Mutations in an antibody Fv directed at the molybdopterin synthase sulfur carrier subunit

The target is the molybdopterin synthase sulfur carrier subunit from Alphaproteobacteria: MATILFLGRLRESVGAGALTVTLPAGVRDTERLRDWLAAEHPALREPSVRIAVNAELHPRQTPLDDGDEIAFLPPVSGG

The starting antibody Fv, numbered sequentially along each chain, is: VH: QVQLVQSGAEVKKPGASVKVSCKVSGYSITDYATHWVRQAPGKGLEWMGGFYARKDLAIYAQKFQGRVTMTEDTSTDTAYMELSSLRSEDTAVYYCATADRRRSLWLKFDPWGQGTLVTVSS VL: QSVVTQPPSVSAAPGQKVTISCSGSSSDNGDLFFSWYQQLPGTAPKLLIYDDDVRASGIPDRFSGSKSGTSATLGITGLQTGDEADYYCGTFDLSLRLNVFGGGTKLTVL

Predicted starting complex, target first:
Amino acid sequence: MATILFLGRLRESVGAGALTVTLPAGVRDTERLRDWLAAEHPALREPSVRIAVNAELHPRQTPLDDGDEIAFLPPVSGG
Amino acid sequence: QVQLVQSGAEVKKPGASVKVSCKVSGYSITDYATHWVRQAPGKGLEWMGGFYARKDLAIYAQKFQGRVTMTEDTSTDTAYMELSSLRSEDTAVYYCATADRRRSLWLKFDPWGQGTLVTVSS
Amino acid sequence: QSVVTQPPSVSAAPGQKVTISCSGSSSDNGDLFFSWYQQLPGTAPKLLIYDDDVRASGIPDRFSGSKSGTSATLGITGLQTGDEADYYCGTFDLSLRLNVFGGGTKLTVL
């Protein structure tokens, strides 16, 4: 199962600091994960919300599997 | 309850290596990252690196690159930190600490081991 | 590399409030994520606050954390003599994948 973190103010927007989930079939990269979660948590749809995979920032679409830690980060201040 | 129990104090000569162990009980070590932090006498905390066995992912502080190796034995739930080419400046208490994957792999350390004093002297 | 700075010491009387600052300087202008640790004499550090303002389990609400820009603050109200300890902020610089601790602040309760 994958671990999904919501850091900073995203905790309040999502209503949770973390989820543990089996990724659905077809949700196998960061942008598909964003879209899947944004259906219930619209704040994640903002492109300025950054994604880290196993503590590494990935500005581009990045493959995922169920062993990963994925962190959604709020937009940087001033950016 | 989750506990981290470290190996005992060691005395080493300059140029030697030390390998400190950290046995974890109460959870599987493969579900968490293990971090190593040291503290020289009278000084502050210094992060050395972290290891997440599930992804075979090690991140070392630049200062220790090339001298430190962090490993885990999942059959005994034991993490290891090996520091080579020891100098007198490496005299410190070495702590292991865990980061809960369900809360953050690299942003919070809870719990901590009791510490292992490593003394490097001629 | 990222650097975080804390005052070397603070003091206050029992029952009073104290704040401990932590000023960060990352390698870029991104947000930093802060944690706070208490180290009682002769013991391992203990987590107080993570993700800037979330109290760790079992930490009383007289301990609080906040962040403004690249600076963080630990607040302690209703000071007790048992709060006398060293306090460390920790931060994670995600762009460099590094954890960095501040130099520590010695709290004296007089």
């Amino acid at each position: 199962m994958a671990t999904i973190l919501f850091l900073g103010r995203l905790r309040e927007s999502v209503g949770a600091g973390a989820l543990t989930v089996t990724l659905p079939a077809g949700v196998r990269d960061t942008e598909r994960l964003r879209d899947w979660l944004a259906a219930e948590h619209p704040a994640l749809r903002e492109p300025s919300v950054r994604i880290a995979v196993n503590a590494e920032l990935h500005p581009r679409q990045t493959p995922l599997d169920d062993g990963d830690e994925i962190a959604f980060l709020p937009p940087v201040s001033g950016g | 309850q989750v506990q981290l129990v470290q190996s005992g104090a060691e005395v080493k000569k300059p140029g030697a290596s030390v390998k400190v162990s950290c046995k974890v009980s109460g959870y599987s070590i493969t579900d968490y990252a293990t971090h190593w932090v040291r503290q020289a006498p009278g000084k502050g905390l210094e992060w050395m690196g972290g290891f997440y066995a599930r992804k075979d992912l090690a991140i070392y502080a630049q200062k220790f690159q090339g001298r430190v190796t962090m490993t885990e034995d999942t059959s005994t739930d034991t993490a290891y930190m090996e520091l080579s080419s020891l100098r007198s400046e490496d005299t410190a208490v070495y702590y292991c600490a865990t980061a809960d994957r369900r809360r953050s792999l690299w942003l919070k350390f809870d719990p901590w081991g009791q510490g292992t004093l490593v003394t490097v002297s001629s | 590399q990222s650097v975080v700075t804390q005052p070397p010491s603070v003091s206050a009387a029992p029952g009073q409030k104290v704040t401990i600052s932590c000023s960060g300087s990352s390698s870029d202008n991104g947000d930093l994520f802060f944690s706070w640790y208490q180290q009682l004499p002769g013991t391992a550090p203990k987590l107080l606050i993570y993700d800037d303002d979330v109290r760790a389990s079992g930490i009383p609400d007289r301990f609080s954390g906040s962040k403004s820009g690249t600076s963080a603050t630990l607040g302690i109200t209703g000071l007790q003599t048992g709060d006398e300890a060293d306090y460390y902020c920790g931060t994670f610089d995600l762009s460099l994948r590094l954890n960095v601790f501040g130099g520590g602040t010695k709290l004296t309760v007089l």

All structures and effects on binding described here come from computation rather than experiment.

The heavy-chain mutant L105R ranks lower than the starting design, which remains the working design. Leu105, in CDR-H3, rests against target Glu69 and forms a backbone hydrogen bond with it. An arginine might seem a natural partner for a glutamate, but the mutant cannot be placed reliably on the target, so there is no evidence that a salt bridge forms. The site may suit a compact nonpolar side chain better than a long, charged one.

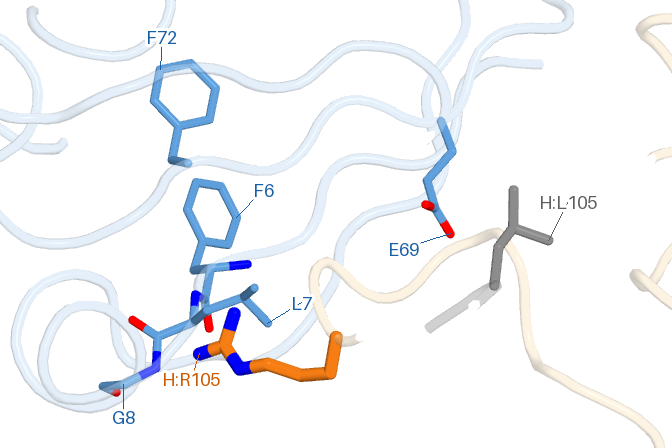
Heavy-chain L105R laid onto the earlier design's pose, with the old side chain in gray, the new one in orange and target Phe6, Leu7, Gly8, Glu69 and Phe72 in blue. In every panel, a dashed line is a polar contact in that particular model; the text goes by what most predictions agree on, which may be fewer bonds.

Light-chain R97I is expected to be a weaker binder and is set aside. Arg97, in CDR-L3, lies against target Ala55 and Glu56, forms a salt bridge with Glu56 and donates a hydrogen bond to the backbone of Asn54. The mutant's pose is uncertain, but isoleucine can supply neither polar interaction, which probably accounts for the decline.

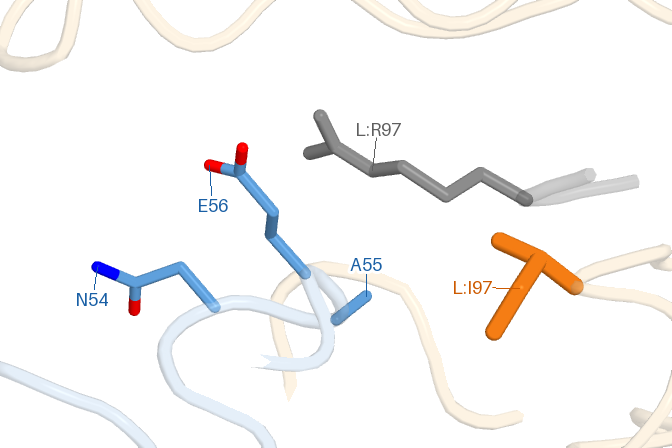
Light-chain R97I beside target Asn54, Ala55 and Glu56.

With light-chain L94Y the Fv ranks higher, and this mutant becomes the working design. Leu94, in CDR-L3, sits on a nonpolar patch formed by target Ala52, Ala55, Leu57 and Leu73. Tyrosine keeps these contacts and extends to target Leu7 and Ala71, suggesting that its broad ring covers surface that leucine leaves open. Elsewhere, heavy-chain Leu57 comes into contact with target Asn54, and light-chain Asp28 gains a salt bridge with target Arg50.

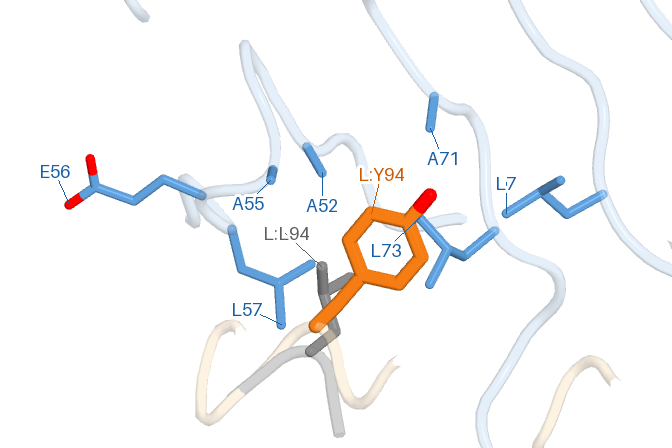
Light-chain L94Y among target Leu7, Ala52, Ala55, Glu56, Leu57, Ala71 and Leu73.

Light-chain D31Y leaves the ranking about the same and is not carried forward. Asp31, in CDR-L1, only grazes target Pro74 and Ser77, whereas the tyrosine settles against target Leu57, Leu73 and Val76. Heavy-chain Trp106 also gains a hydrogen bond to target Glu69. In exchange, the light chain gives up the salt bridge from Asp28 to target Arg50, the contact of Phe33 with target Gly8 and that of Tyr94 with target Leu57. Gains and losses appear to cancel, perhaps because the two tyrosines compete for the same patch.

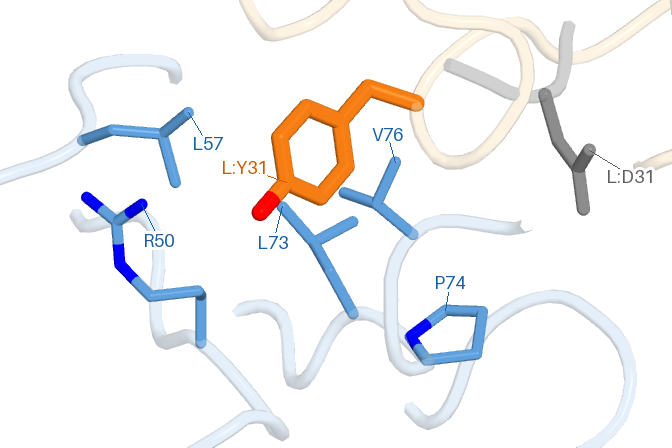
Light-chain D31Y, with the old binder laid onto the new pose, near target Arg50, Leu57, Leu73, Pro74 and Val76.

Heavy-chain I59T ranks far lower, so isoleucine stays. Ile59, in CDR-H2, makes only marginal contact with target Asn54 and Ala55, and no dependable pose emerges for the mutant. Such light contacts do not explain so large a drop. One possibility is that isoleucine supports neighbouring binder residues in a way that the smaller, more polar threonine cannot.

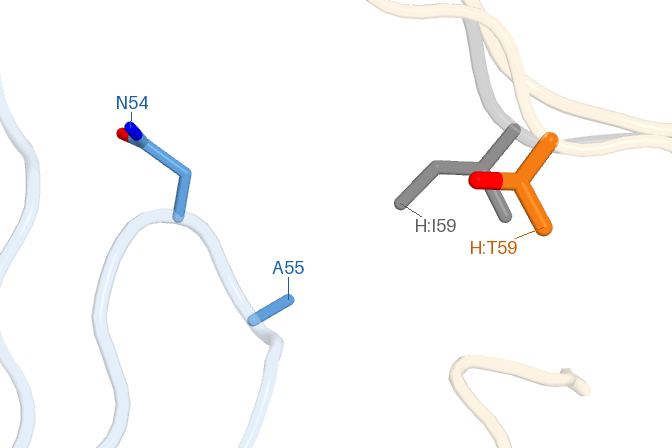
Heavy-chain I59T beside target Asn54 and Ala55.

A weaker binder is expected from light-chain D28V, which is discarded. In the working design, Asp28 of CDR-L1 forms a salt bridge with target Arg50. The mutant's placement is unresolved, but valine has no charge to offer that arginine, and the missing attraction is a plausible cause. A change in the shape of the loop could also contribute.

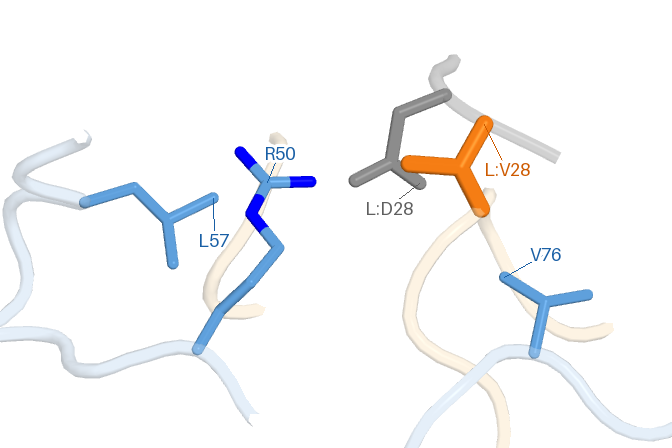
Light-chain D28V with target Arg50, Leu57 and Val76.

Light-chain N99F ranks higher and joins L94Y in the working design. Neither asparagine nor phenylalanine makes a persistent target contact at this CDR-L3 position, so the effect is presumably indirect, perhaps through firmer packing within the Fv. Heavy-chain Lys55 now touches target Asn54, heavy-chain Trp106 hydrogen-bonds to target Glu69, and light-chain Asp51 meets target Leu7. Meanwhile, heavy-chain Arg101 loses its backbone hydrogen bond to target Thr3, and light-chain Asp28 loses its salt bridge with target Arg50. A design can therefore improve even as that bridge opens.

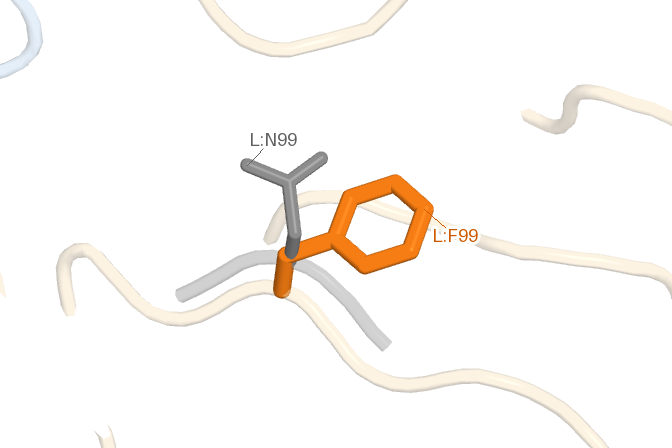
Light-chain N99F, with no target residue near enough to be drawn.

The heavy-chain mutant L105E is expected to be a much weaker binder and is rejected. Leu105 still lies against target Glu69 and holds it through a backbone hydrogen bond, while the mutant yields no trustworthy pose. Glutamate would bring a negative charge close to another, making repulsion likely. Since arginine also ranks lower here, repulsion is unlikely to be the whole explanation, and leucine's shape or nonpolar character probably matters as well.

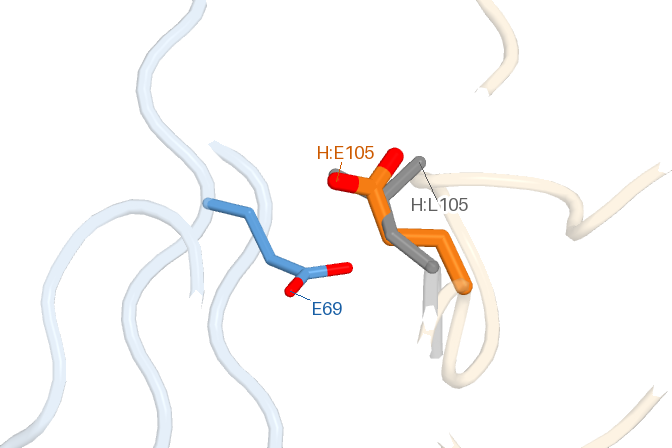
Heavy-chain L105E next to target Glu69.

Heavy-chain Y52L ranks lower, leaving the working design unchanged. Tyr52, in CDR-H2, forms a hydrogen bond to the backbone of target Gly67. Leucine is shorter, lacks a hydroxyl and merely brushes target Asn54. Heavy-chain Arg101 also trades a hydrogen bond to the backbone of target Asp66 for one to target Thr3. The simplest reading is that tyrosine's reach and polar tip suit this loop of the target.

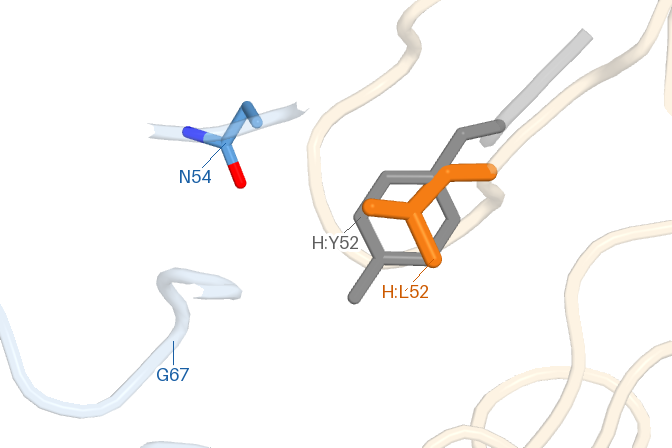
Heavy-chain Y52L with target Asn54 and Gly67.

The light-chain reversion Y94L ranks far lower, and tyrosine is retained. Tyr94 spans target Leu7, Ala52, Ala55, Leu57, Ala71 and Leu73, and with leucine restored the complex can no longer be modelled with confidence. This mutant differs from the starting design only by light-chain N99F, so Phe99 evidently does not substitute for the ring at position 94. Its benefit may even depend on that ring.

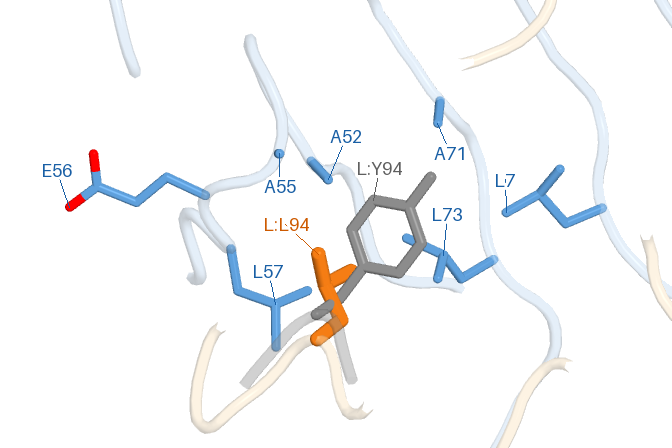
Light-chain Y94L among target Leu7, Ala52, Ala55, Glu56, Leu57, Ala71 and Leu73.

Heavy-chain W106V is expected to bind much more weakly and is not kept. Trp106, in CDR-H3, presses against target Ala55 and donates a hydrogen bond to target Glu69. Where the mutant would sit is unclear, but valine has neither the broad face of the indole nor its hydrogen-bond donor, and it may leave a gap at the interface.

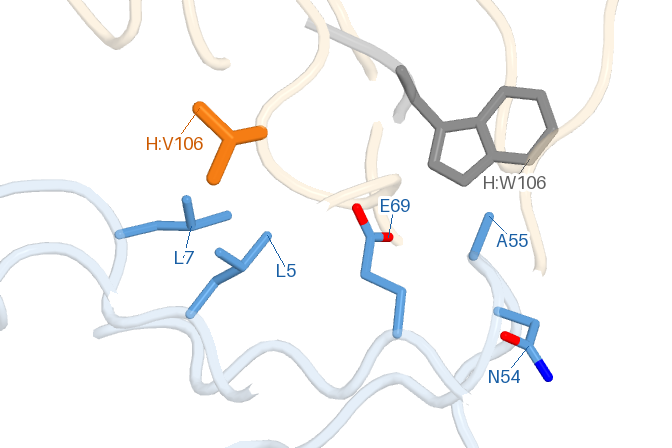
Heavy-chain W106V laid onto the earlier design's pose, with target Leu5, Leu7, Asn54, Ala55 and Glu69.

At the same position, heavy-chain W106I also ranks far lower, so Trp106 remains. Again there is no reliable pose to compare with tryptophan's contacts to target Ala55 and Glu69. Isoleucine is slightly larger than valine and strongly hydrophobic, so the two results suggest that hydrophobicity alone is insufficient. Both residues also branch close to the backbone, which might disturb the loop.

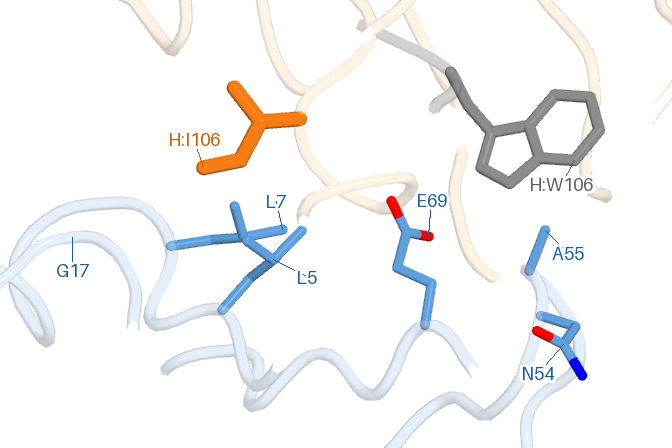
Heavy-chain W106I laid onto the earlier design's pose, with target Leu5, Leu7, Gly17, Asn54, Ala55 and Glu69.

With heavy-chain K108F the Fv ranks far higher, and the mutation enters the working design. This CDR-H3 position has no lasting contact with the target before or after the change. The backbone hydrogen bond between heavy-chain Arg101 and target Thr3 returns, as does the salt bridge between light-chain Asp28 and target Arg50. The heavy chain loses the contact of Arg54 with target Gly67, the hydrogen bond from Arg101 to the backbone of target Asp66 and that from Trp106 to target Glu69.

These exchanges do not account for the size of the gain. Replacing a flexible, charged lysine with an aromatic ring may help hold CDR-H3 in a suitable shape. The result also suggests that heavy-chain Trp106 matters more for its bulk and shape than for its hydrogen bond.

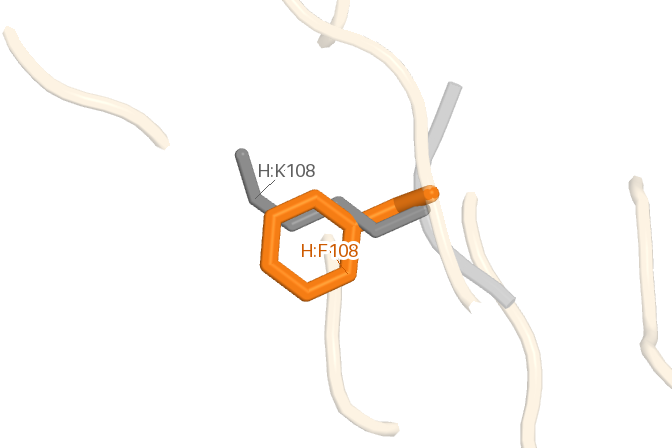
Heavy-chain K108F, with no target residue near enough to be drawn.

Light-chain F92M ranks lower and is dropped. Phe92, in CDR-L3, rests on target Ala55, which methionine hardly reaches. Both side chains are nonpolar, so the difference probably lies in shape, with a rigid, flat ring covering the small alanine better than a flexible chain does.

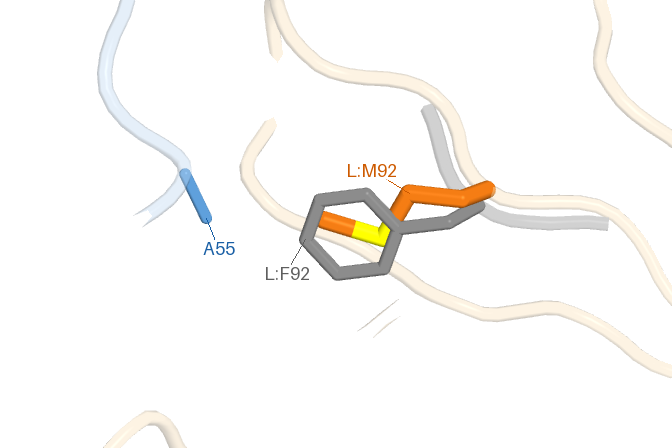
Light-chain F92M next to target Ala55.

Light-chain R97L gives what is expected to be a much weaker binder, and arginine stays. In the working design, Arg97 hydrogen-bonds to the backbone of target Asn54 and Ala55, lies along Ala55 and Glu56, and pairs with the charge of Glu56. The leucine mutant cannot be positioned with any certainty. Together with R97I, this suggests that the site depends on the guanidinium group, whose interactions an aliphatic side chain cannot reproduce.

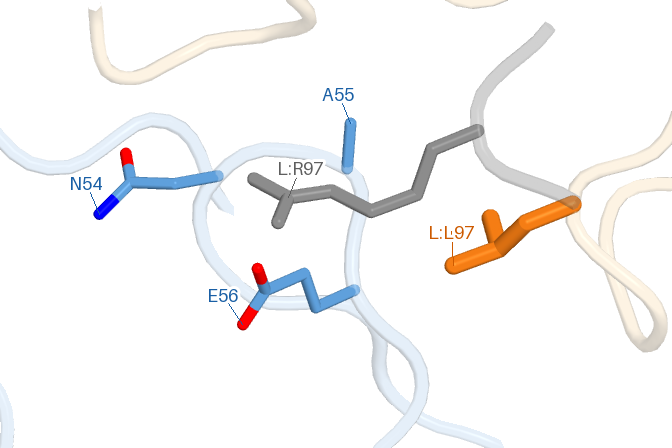
Light-chain R97L beside target Asn54, Ala55 and Glu56.

The heavy-chain mutant K55N ranks lower and is not adopted. Lys55, in CDR-H2, touches target Asn54 and forms salt bridges with target Asp65 and Asp68. Asparagine instead hydrogen-bonds to target Asn54 and to the backbone of target Gly67. These neutral bonds apparently do not make up for the loss of a positive charge beside an acidic loop.

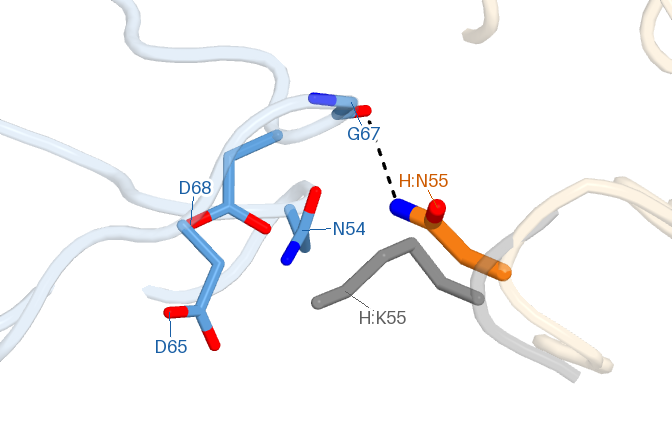
Heavy-chain K55N with target Asn54, Asp65, Gly67 and Asp68.

The best design overall combines light-chain L94Y/N99F with heavy-chain K108F. It ranks far higher than the starting Fv, and its interface is predicted with confidence. Its sequence is: VH: QVQLVQSGAEVKKPGASVKVSCKVSGYSITDYATHWVRQAPGKGLEWMGGFYARKDLAIYAQKFQGRVTMTEDTSTDTAYMELSSLRSEDTAVYYCATADRRRSLWLFFDPWGQGTLVTVSS VL: QSVVTQPPSVSAAPGQKVTISCSGSSSDNGDLFFSWYQQLPGTAPKLLIYDDDVRASGIPDRFSGSKSGTSATLGITGLQTGDEADYYCGTFDYSLRLFVFGGGTKLTVL

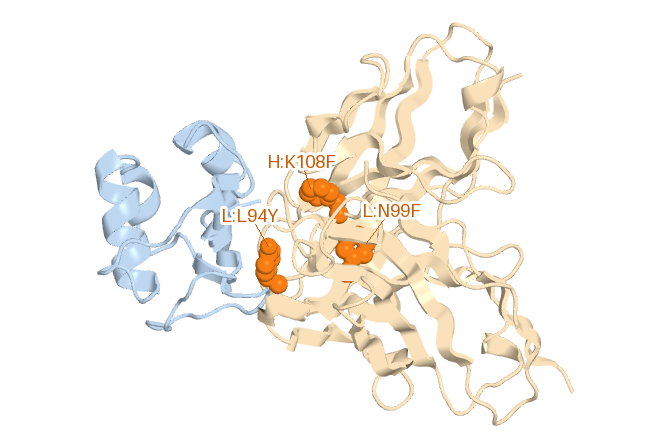
The whole final complex, with the target in pale blue, the binder in pale orange and the side chains that differ from the start as orange spheres.

The predictions favor a binder that covers this target's nonpolar surface with aromatic rings. Light-chain Tyr94 spans the patch around target Leu7, Ala52, Leu57, Ala71 and Leu73, and it converges with light-chain Phe92 and heavy-chain Trp106 on target Ala55. Around this core they favor complementary charges: light-chain Arg97 for target Glu56 and the adjacent backbone, heavy-chain Lys55 for target Asp65 and Asp68, and light-chain Asp28 for target Arg50, although that bridge comes and goes. Heavy-chain position 52 prefers a tyrosine that reaches the backbone of target Gly67, and heavy-chain position 105 prefers leucine beside target Glu69. Phenylalanines at light-chain 99 and heavy-chain 108 improve predicted binding without steady target contact, possibly by supporting the loops.

The changes to avoid, by the same predictions, are replacing the interface rings with non-aromatic side chains, neutralizing the paired charges, placing either charge at heavy-chain 105, and exchanging heavy-chain Ile59 for threonine, however little that residue touches the target.